Mutating a minibinder against a BrnT family toxin

The target is a bacterial BrnT family toxin.

Target sequence: MNFEWDINKNISNQQKHGITFEEAQSIFDDLSAIIFEDNRFAYGEYRCIIIGQIYLETIQKYILGVVVYTERADTIRIISARKASKQERRLYE

Starting binder sequence: MERLLDDGSRIILNFYRESEKTIKVVAILEDAPGSPESPKGPRIYGIFRVNAERNLELIPRMFDFAAFYVKNQ

Here is the predicted structure of the unmutated complex.
Amino acid sequence: MNFEWDINKNISNQQKHGITFEEAQSIFDDLSAIIFEDNRFAYGEYRCIIIGQIYLETIQKYILGVVVYTERADTIRIISARKASKQERRLYE
Amino acid sequence: MERLLDDGSRIILNFYRESEKTIKVVAILEDAPGSPESPKGPRIYGIFRVNAERNLELIPRMFDFAAFYVKNQ
């Protein structure tokens, strides 16, 4: 599984949310993660969210996060990563 | 399974086993009768993929999430 992202989005995501896209990749190892595909754009890019545990290297802990991504062939393009909201936490837990 | 929302629209969840460990849950939105902006009937709004062992406990939460997402998208 290959990952890609816009480097400027990675920088701004770290500044805004404290999560790098390198760290965000760990969410895809969570076997209990919940994926929601937005299926309204059948001919455009599908946007998915994955709700699951992200390992943050700086604090050496897991947090419950949300990664927004698209998938093309075997590549996942990470768009954003953040801490889960109350609504998203309720879904997961 | 289905839930009627406050505006008269309806969310339907259809469940399919995708693998030994994964349940695919297709969320279908059906607009309220007589809605002026209604497309021509029920449509797939989105798809959850959840751990099969958690499927039953997640049902009300999937409805809540889908209802919230409809109103904020």

Every verdict on binding here is a prediction drawn from a computed structure, and neither structures nor outcomes are measured.

Q: Does mutating the binder's phenylalanine 48 to leucine cost us anything in binding to the target?

A: Yes, much of the predicted binding is lost. Phe48, on the binder's fourth strand, rests against target Phe36, and with leucine no reliable complex is predicted. The smaller side chain probably cannot replace the contact between two aromatic rings. The starting sequence remains the working design.

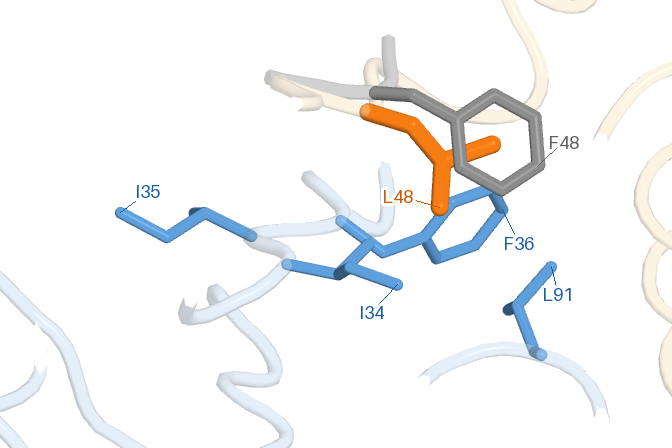
Phenylalanine 48 to leucine near target Ile34, Ile35, Phe36 and Leu91, with the old side chain gray, the new one orange and target residues blue. Here and below, any dashes link polar atoms that lie close in one sampled model; some don't hold up in repeat predictions, and the text doesn't count them.

Q: What effect does leucine 58 to glutamate have on the binder's affinity?

A: Predicted affinity falls steeply. Leu58, on the binder's helix, lies against target Ile34, whereas the glutamate variant cannot be placed on the target with confidence. Burying a charge beside a hydrophobic side chain is the likely penalty.

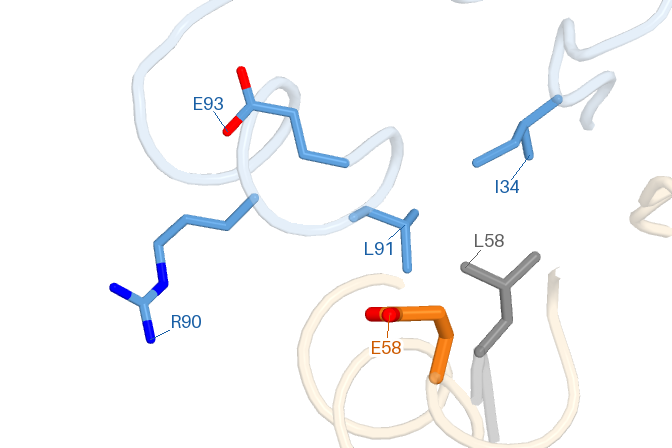
Leucine 58 to glutamate, with target Ile34, Arg90, Leu91 and Glu93.

Q: Say we change isoleucine 47 to glutamine. Gain, loss, or no real change in binding?

A: A large predicted loss. The binder's Ile47 forms a backbone hydrogen bond with target Glu37 and also packs against it. Glutamine leaves the binding arrangement uncertain. Isoleucine's branched side chain favors an extended backbone, so it may help hold the strand in shape for pairing.

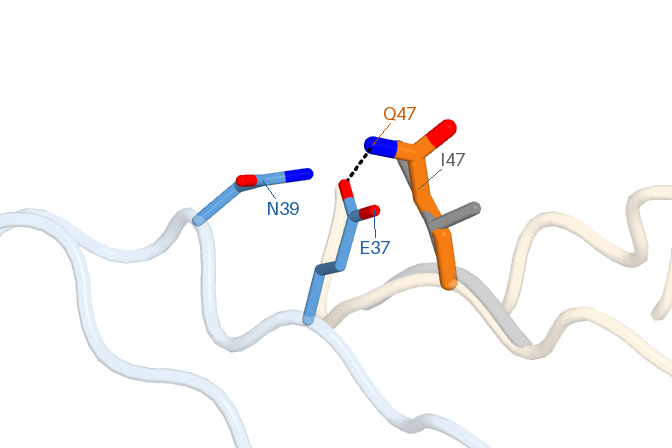
Isoleucine 47 to glutamine, beside target Glu37 and Asn39.

Q: Would arginine 61 to tyrosine tighten or loosen the grip on the target?

A: It is predicted to loosen it greatly. From the binder's helix, Arg61 leans on target Leu91 and hydrogen-bonds to the backbone of target Glu93. Tyrosine yields no convincing complex, perhaps because a rigid ring cannot do both jobs of a flexible, positively charged chain.

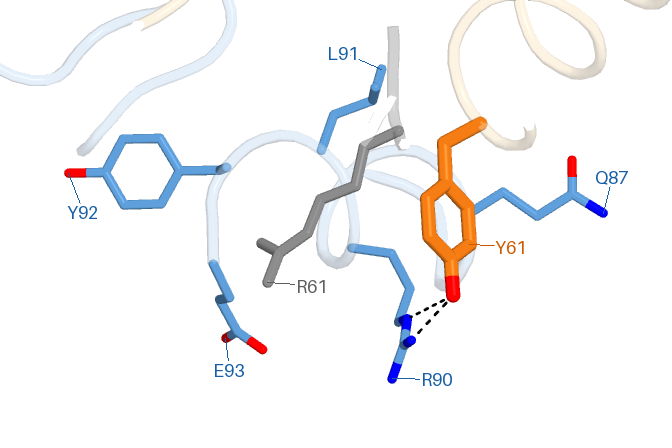
Arginine 61 to tyrosine, with target Gln87 and Arg90 through Glu93.

Q: Does arginine 61 to lysine cost us any binding?

A: No, predicted binding improves, and Lys61 enters the working design. Lysine keeps the contacts with target Leu91 and Glu93. Elsewhere, binder Leu58 reaches target Leu91 and binder Tyr69 hydrogen-bonds to target Asp38, while binder Tyr45 leaves target Phe36. The contacts at position 61 do not explain the gain, though the slimmer tip may let the helix settle differently.

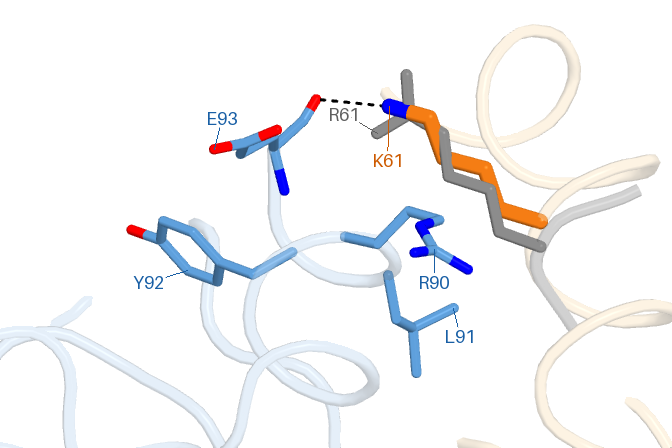
Arginine 61 to lysine, with target Arg90 through Glu93.

Q: How does alanine 66 to leucine affect affinity for the target?

A: Predicted affinity rises sharply, and Leu66 is carried forward. Alanine at this helix position has no lasting contact with the target, but leucine reaches target Phe36, plausibly filling a hydrophobic gap beside the ring. Binder Phe65 also gains contact with target Glu88. Binder Leu58 loses target Leu91, and a backbone hydrogen bond from binder Asp64 to target Gln87 disappears.

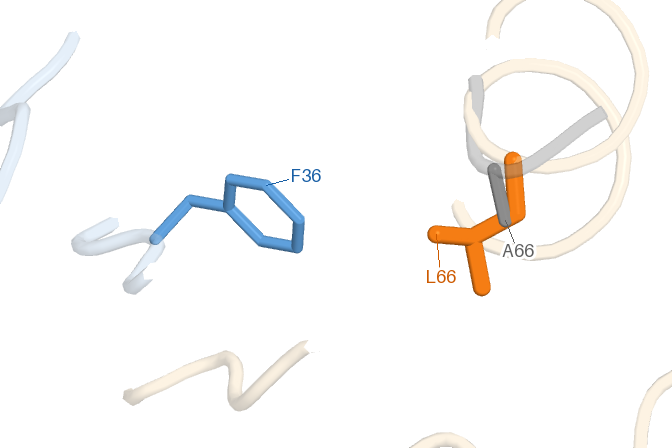
Alanine 66 to leucine, beside target Phe36.

Q: Say we engineer arginine 49 to glutamate into the binder. Gain, loss, or no real change?

A: A predicted loss. Arg49, on the binder's strand, pairs its backbone with target Ile35 and forms a salt bridge with target Glu37. Glutamate keeps the backbone bond but loses the bridge, and probably adds repulsion between the two acids. Binder Leu58 also shifts from target Ile34 to Leu91.

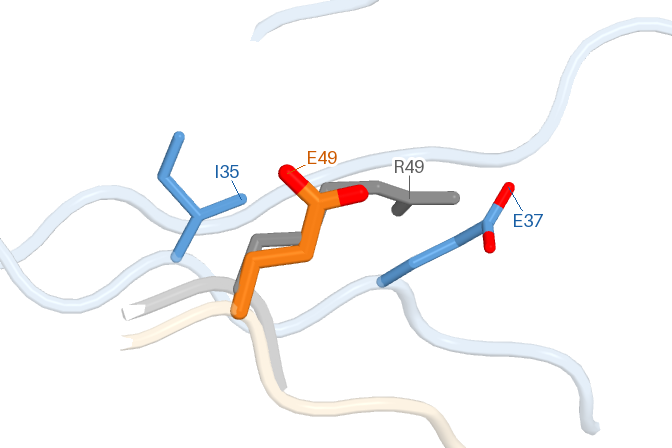
Arginine 49 to glutamate, with target Ile35 and Glu37.

Q: Would tyrosine 45 to phenylalanine tighten or loosen the grip?

A: Likely neither, as predicted binding is about the same. Either residue on the binder's strand makes a backbone hydrogen bond with target Asn39 and lies against target Arg40, suggesting that the hydroxyl adds little. The working design keeps Tyr45.

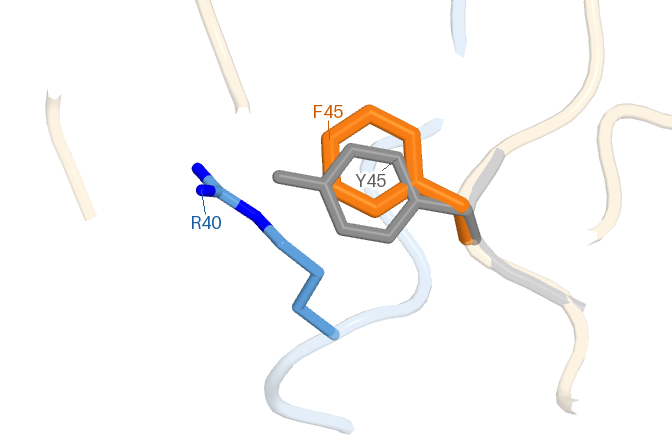
Tyrosine 45 to phenylalanine, beside target Arg40.

Q: Is there a cost in binding for changing isoleucine 47 to tyrosine?

A: Yes, a large predicted cost. In the current working design, Ile47 holds target Glu37 only through the backbone. Tyrosine keeps that bond and adds packing against target Glu37 and Asn39, while contacts along the binder's helix rearrange. The added packing does not explain the loss, but a bulky ring may suit this strand less well than isoleucine does.

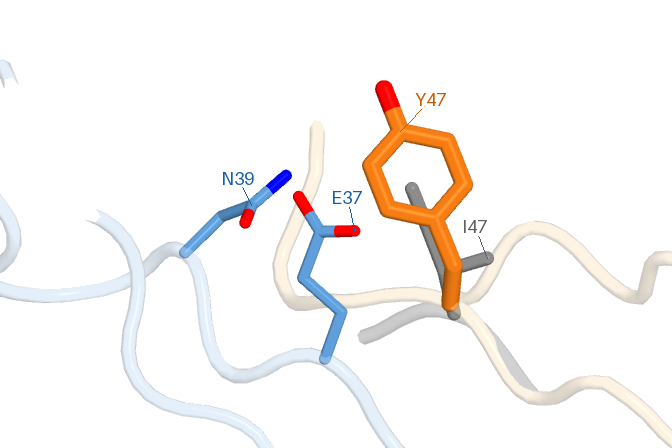
Isoleucine 47 to tyrosine, with target Glu37 and Asn39.

Q: What does arginine 49 to asparagine do to affinity?

A: Computed affinity drops a long way. The backbone bond to target Ile35 survives, and a hydrogen bond replaces the salt bridge to target Glu37. However, binder Val50 loses target Ile34, and binder Asn51 and Arg54 lose their hydrogen bonds to the backbones of target Leu31 and Ser32. Asparagine is a poor strand former and may unsettle this end of the interface.

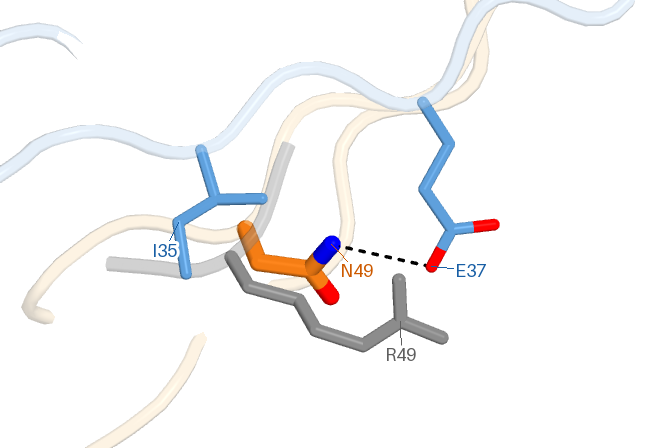
Arginine 49 to asparagine, with target Ile35 and Glu37.

Q: Suppose we mutate tyrosine 69 to leucine. Gain, loss, or no real change in binding?

A: A predicted gain, and Leu69 joins the working design. Tyr69, on the binder's helix, lies against target Arg40, whereas leucine contacts target Phe36. There it joins binder Phe48, Phe65 and Leu66, probably burying the target's ring more completely in a hydrophobic cluster.

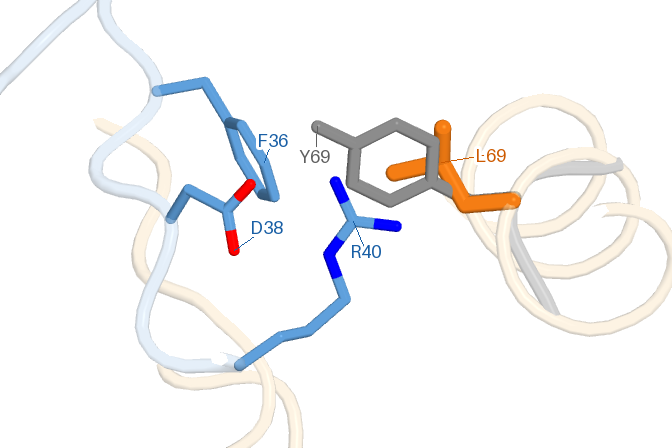
Tyrosine 69 to leucine, with target Phe36, Asp38 and Arg40.

Q: Would isoleucine 47 to tryptophan tighten or loosen the hold on the target?

A: It loosens the modelled hold. Tryptophan retains the backbone bond and packing with target Glu37, adds another hydrogen bond to it, and touches target Asn39. These contacts do not account for the decline. Since glutamine and tyrosine also fare worse, isoleucine's compact, branched shape seems to matter more than extra reach.

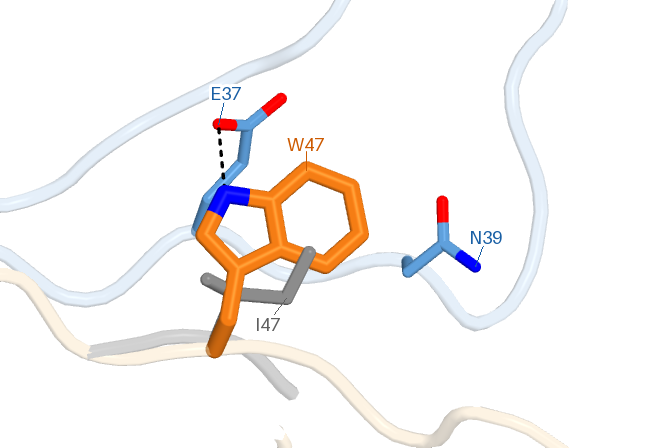
Isoleucine 47 to tryptophan, with target Glu37 and Asn39.

Q: Does lysine 61 to valine cost us anything in binding?

A: Yes, predicted binding is far weaker. Valine still touches target Leu91 and adds target Arg90, but cannot make lysine's hydrogen bond to the backbone of target Glu93. Binder Val50 and Asn51 lose their holds on target Ile34 and Leu31, and binder Arg54 trades its bond to target Ser32 for bonds to Leu91 and Glu93. Together with the tyrosine result, this suggests that position 61 needs a long, flexible, positive side chain.

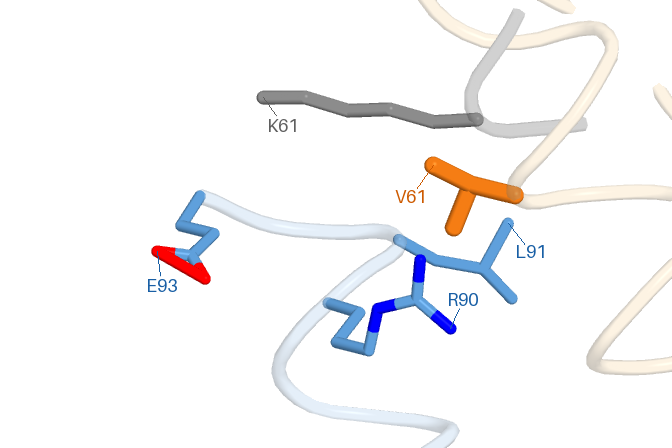
Lysine 61 to valine, with target Arg90, Leu91 and Glu93.

Q: How does affinity respond to mutating glycine 46 to asparagine?

A: Predicted affinity decreases. Gly46, on the binder's strand, only grazes target Phe36, Glu37 and Asn39, and asparagine merely brushes Phe36. The larger changes are nearby: binder Ile44 and Tyr45 lose their packing and backbone bond with target Asn39, and binder Leu66 loses target Phe36. A side chain here may wedge the surfaces apart.

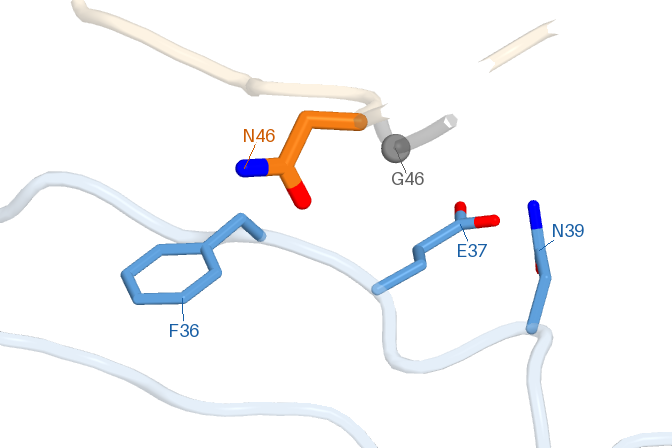
Glycine 46 to asparagine, with target Phe36, Glu37 and Asn39.

Q: Say we change glycine 46 to histidine. Gain, loss, or no real change?

A: A loss in computed binding. Histidine makes only glancing contact with target Phe36 and Glu37. Binder Ile44 and Tyr45 again let go of target Asn39, and Tyr45 also leaves target Arg40. Similar damage from two different side chains suggests that glycine's value lies in taking up so little room.

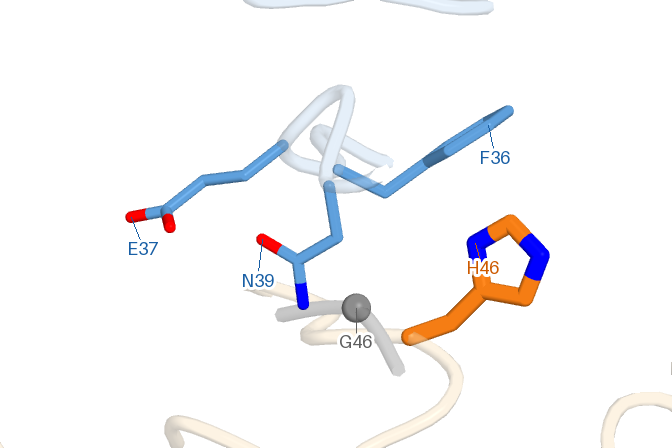
Glycine 46 to histidine, with target Phe36, Glu37 and Asn39.

Q: Would isoleucine 44 to glutamine tighten or loosen the grip?

A: Neither, by the prediction. Both side chains reach from the binder's strand to target Asn39, and glutamine adds a hydrogen bond to it. That bond may simply replace ones that both amides would make with water. Ile44 stays in the working design.

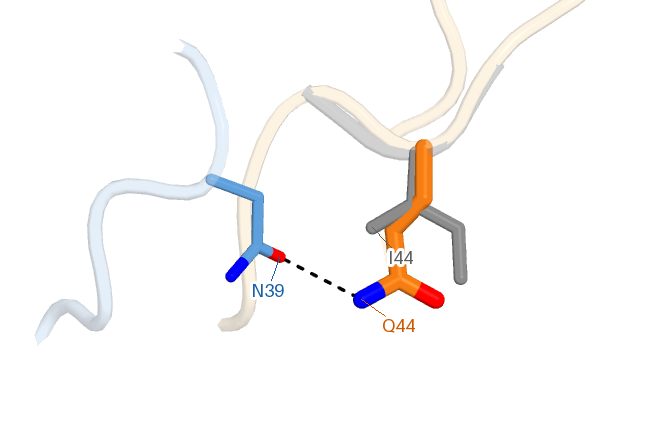
Isoleucine 44 to glutamine, beside target Asn39.

Q: Do we give up any binding by mutating arginine 49 to tyrosine?

A: No, predicted binding holds about level. Tyrosine loses the salt bridge to target Glu37, but keeps the backbone bond with target Ile35 and now packs against that residue. The bridge thus appears replaceable: unlike glutamate or asparagine, tyrosine sits readily in strands and offers hydrophobic contact in exchange. The working design retains Arg49.

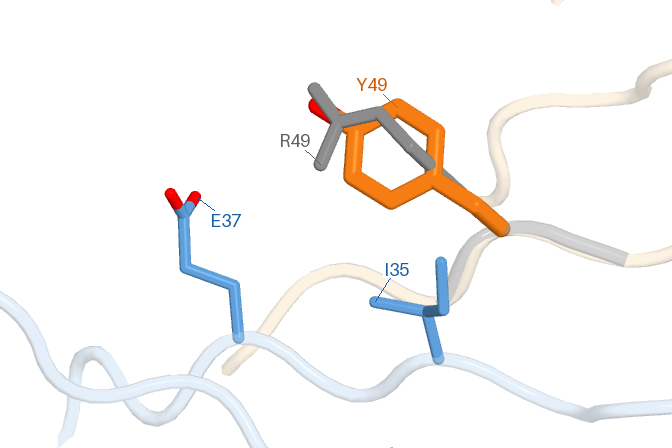
Arginine 49 to tyrosine, with target Ile35 and Glu37.

Q: What is the effect of phenylalanine 65 to arginine on affinity?

A: Predicted affinity falls sharply. Phe65, on the binder's helix, spans Phe36 on the target's strand and Glu88 and Leu91 on its helix. With arginine, no dependable bound arrangement emerges. Although arginine could in principle pair with Glu88, it probably disrupts the hydrophobic cluster by replacing a ring with a charge.

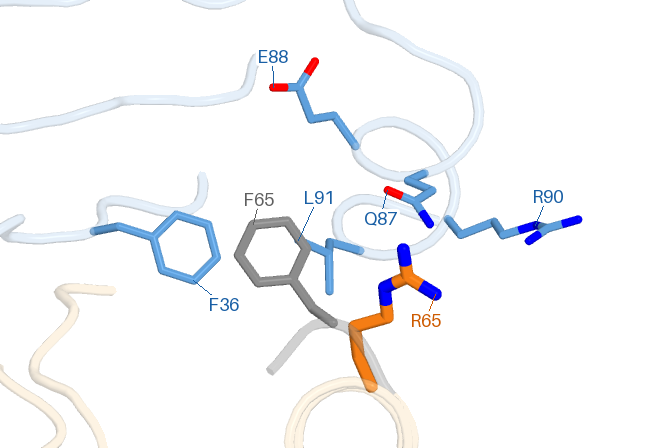
Phenylalanine 65 to arginine, with target Phe36, Gln87, Glu88, Arg90 and Leu91.

The best design overall carries arginine 61 to lysine, alanine 66 to leucine and tyrosine 69 to leucine. Its predicted binding is far better than that of the starting sequence, and its interface is modelled with confidence.

Final binder sequence: MERLLDDGSRIILNFYRESEKTIKVVAILEDAPGSPESPKGPRIYGIFRVNAERNLELIPKMFDFLAFLVKNQ

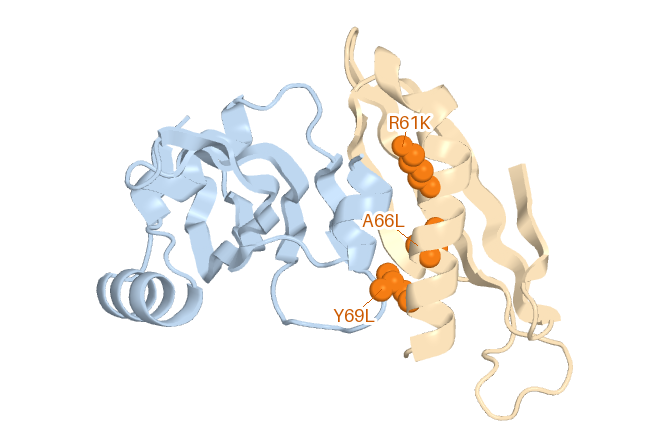
The final complex, with the target pale blue, the binder pale orange and the side chains that differ from the start as orange spheres.

The predictions favor a binder that surrounds target Phe36 with hydrophobic side chains: phenylalanines at binder positions 48 and 65, and leucines at 66 and 69. Binder Val50 and Leu58 extend this patch over target Ile34. Avoid shrinking Phe48 or putting a charge at 58 or 65. At binder position 61, a flexible, positive side chain that reaches past target Leu91 to the backbone of Glu93 does best, with lysine ahead of arginine, and tyrosine and valine strongly disfavored.

They also favor a binder strand whose positions 45, 47 and 49 pair with the backbone of target Asn39, Glu37 and Ile35. Keep glycine at 46 and isoleucine at 47, even where a larger residue offers more contact. Position 49 accepts arginine or tyrosine, but glutamate and especially asparagine weaken predicted binding. There is some freedom at the other end of the strand, where isoleucine or glutamine at 44 and tyrosine or phenylalanine at 45 are predicted to serve about equally well.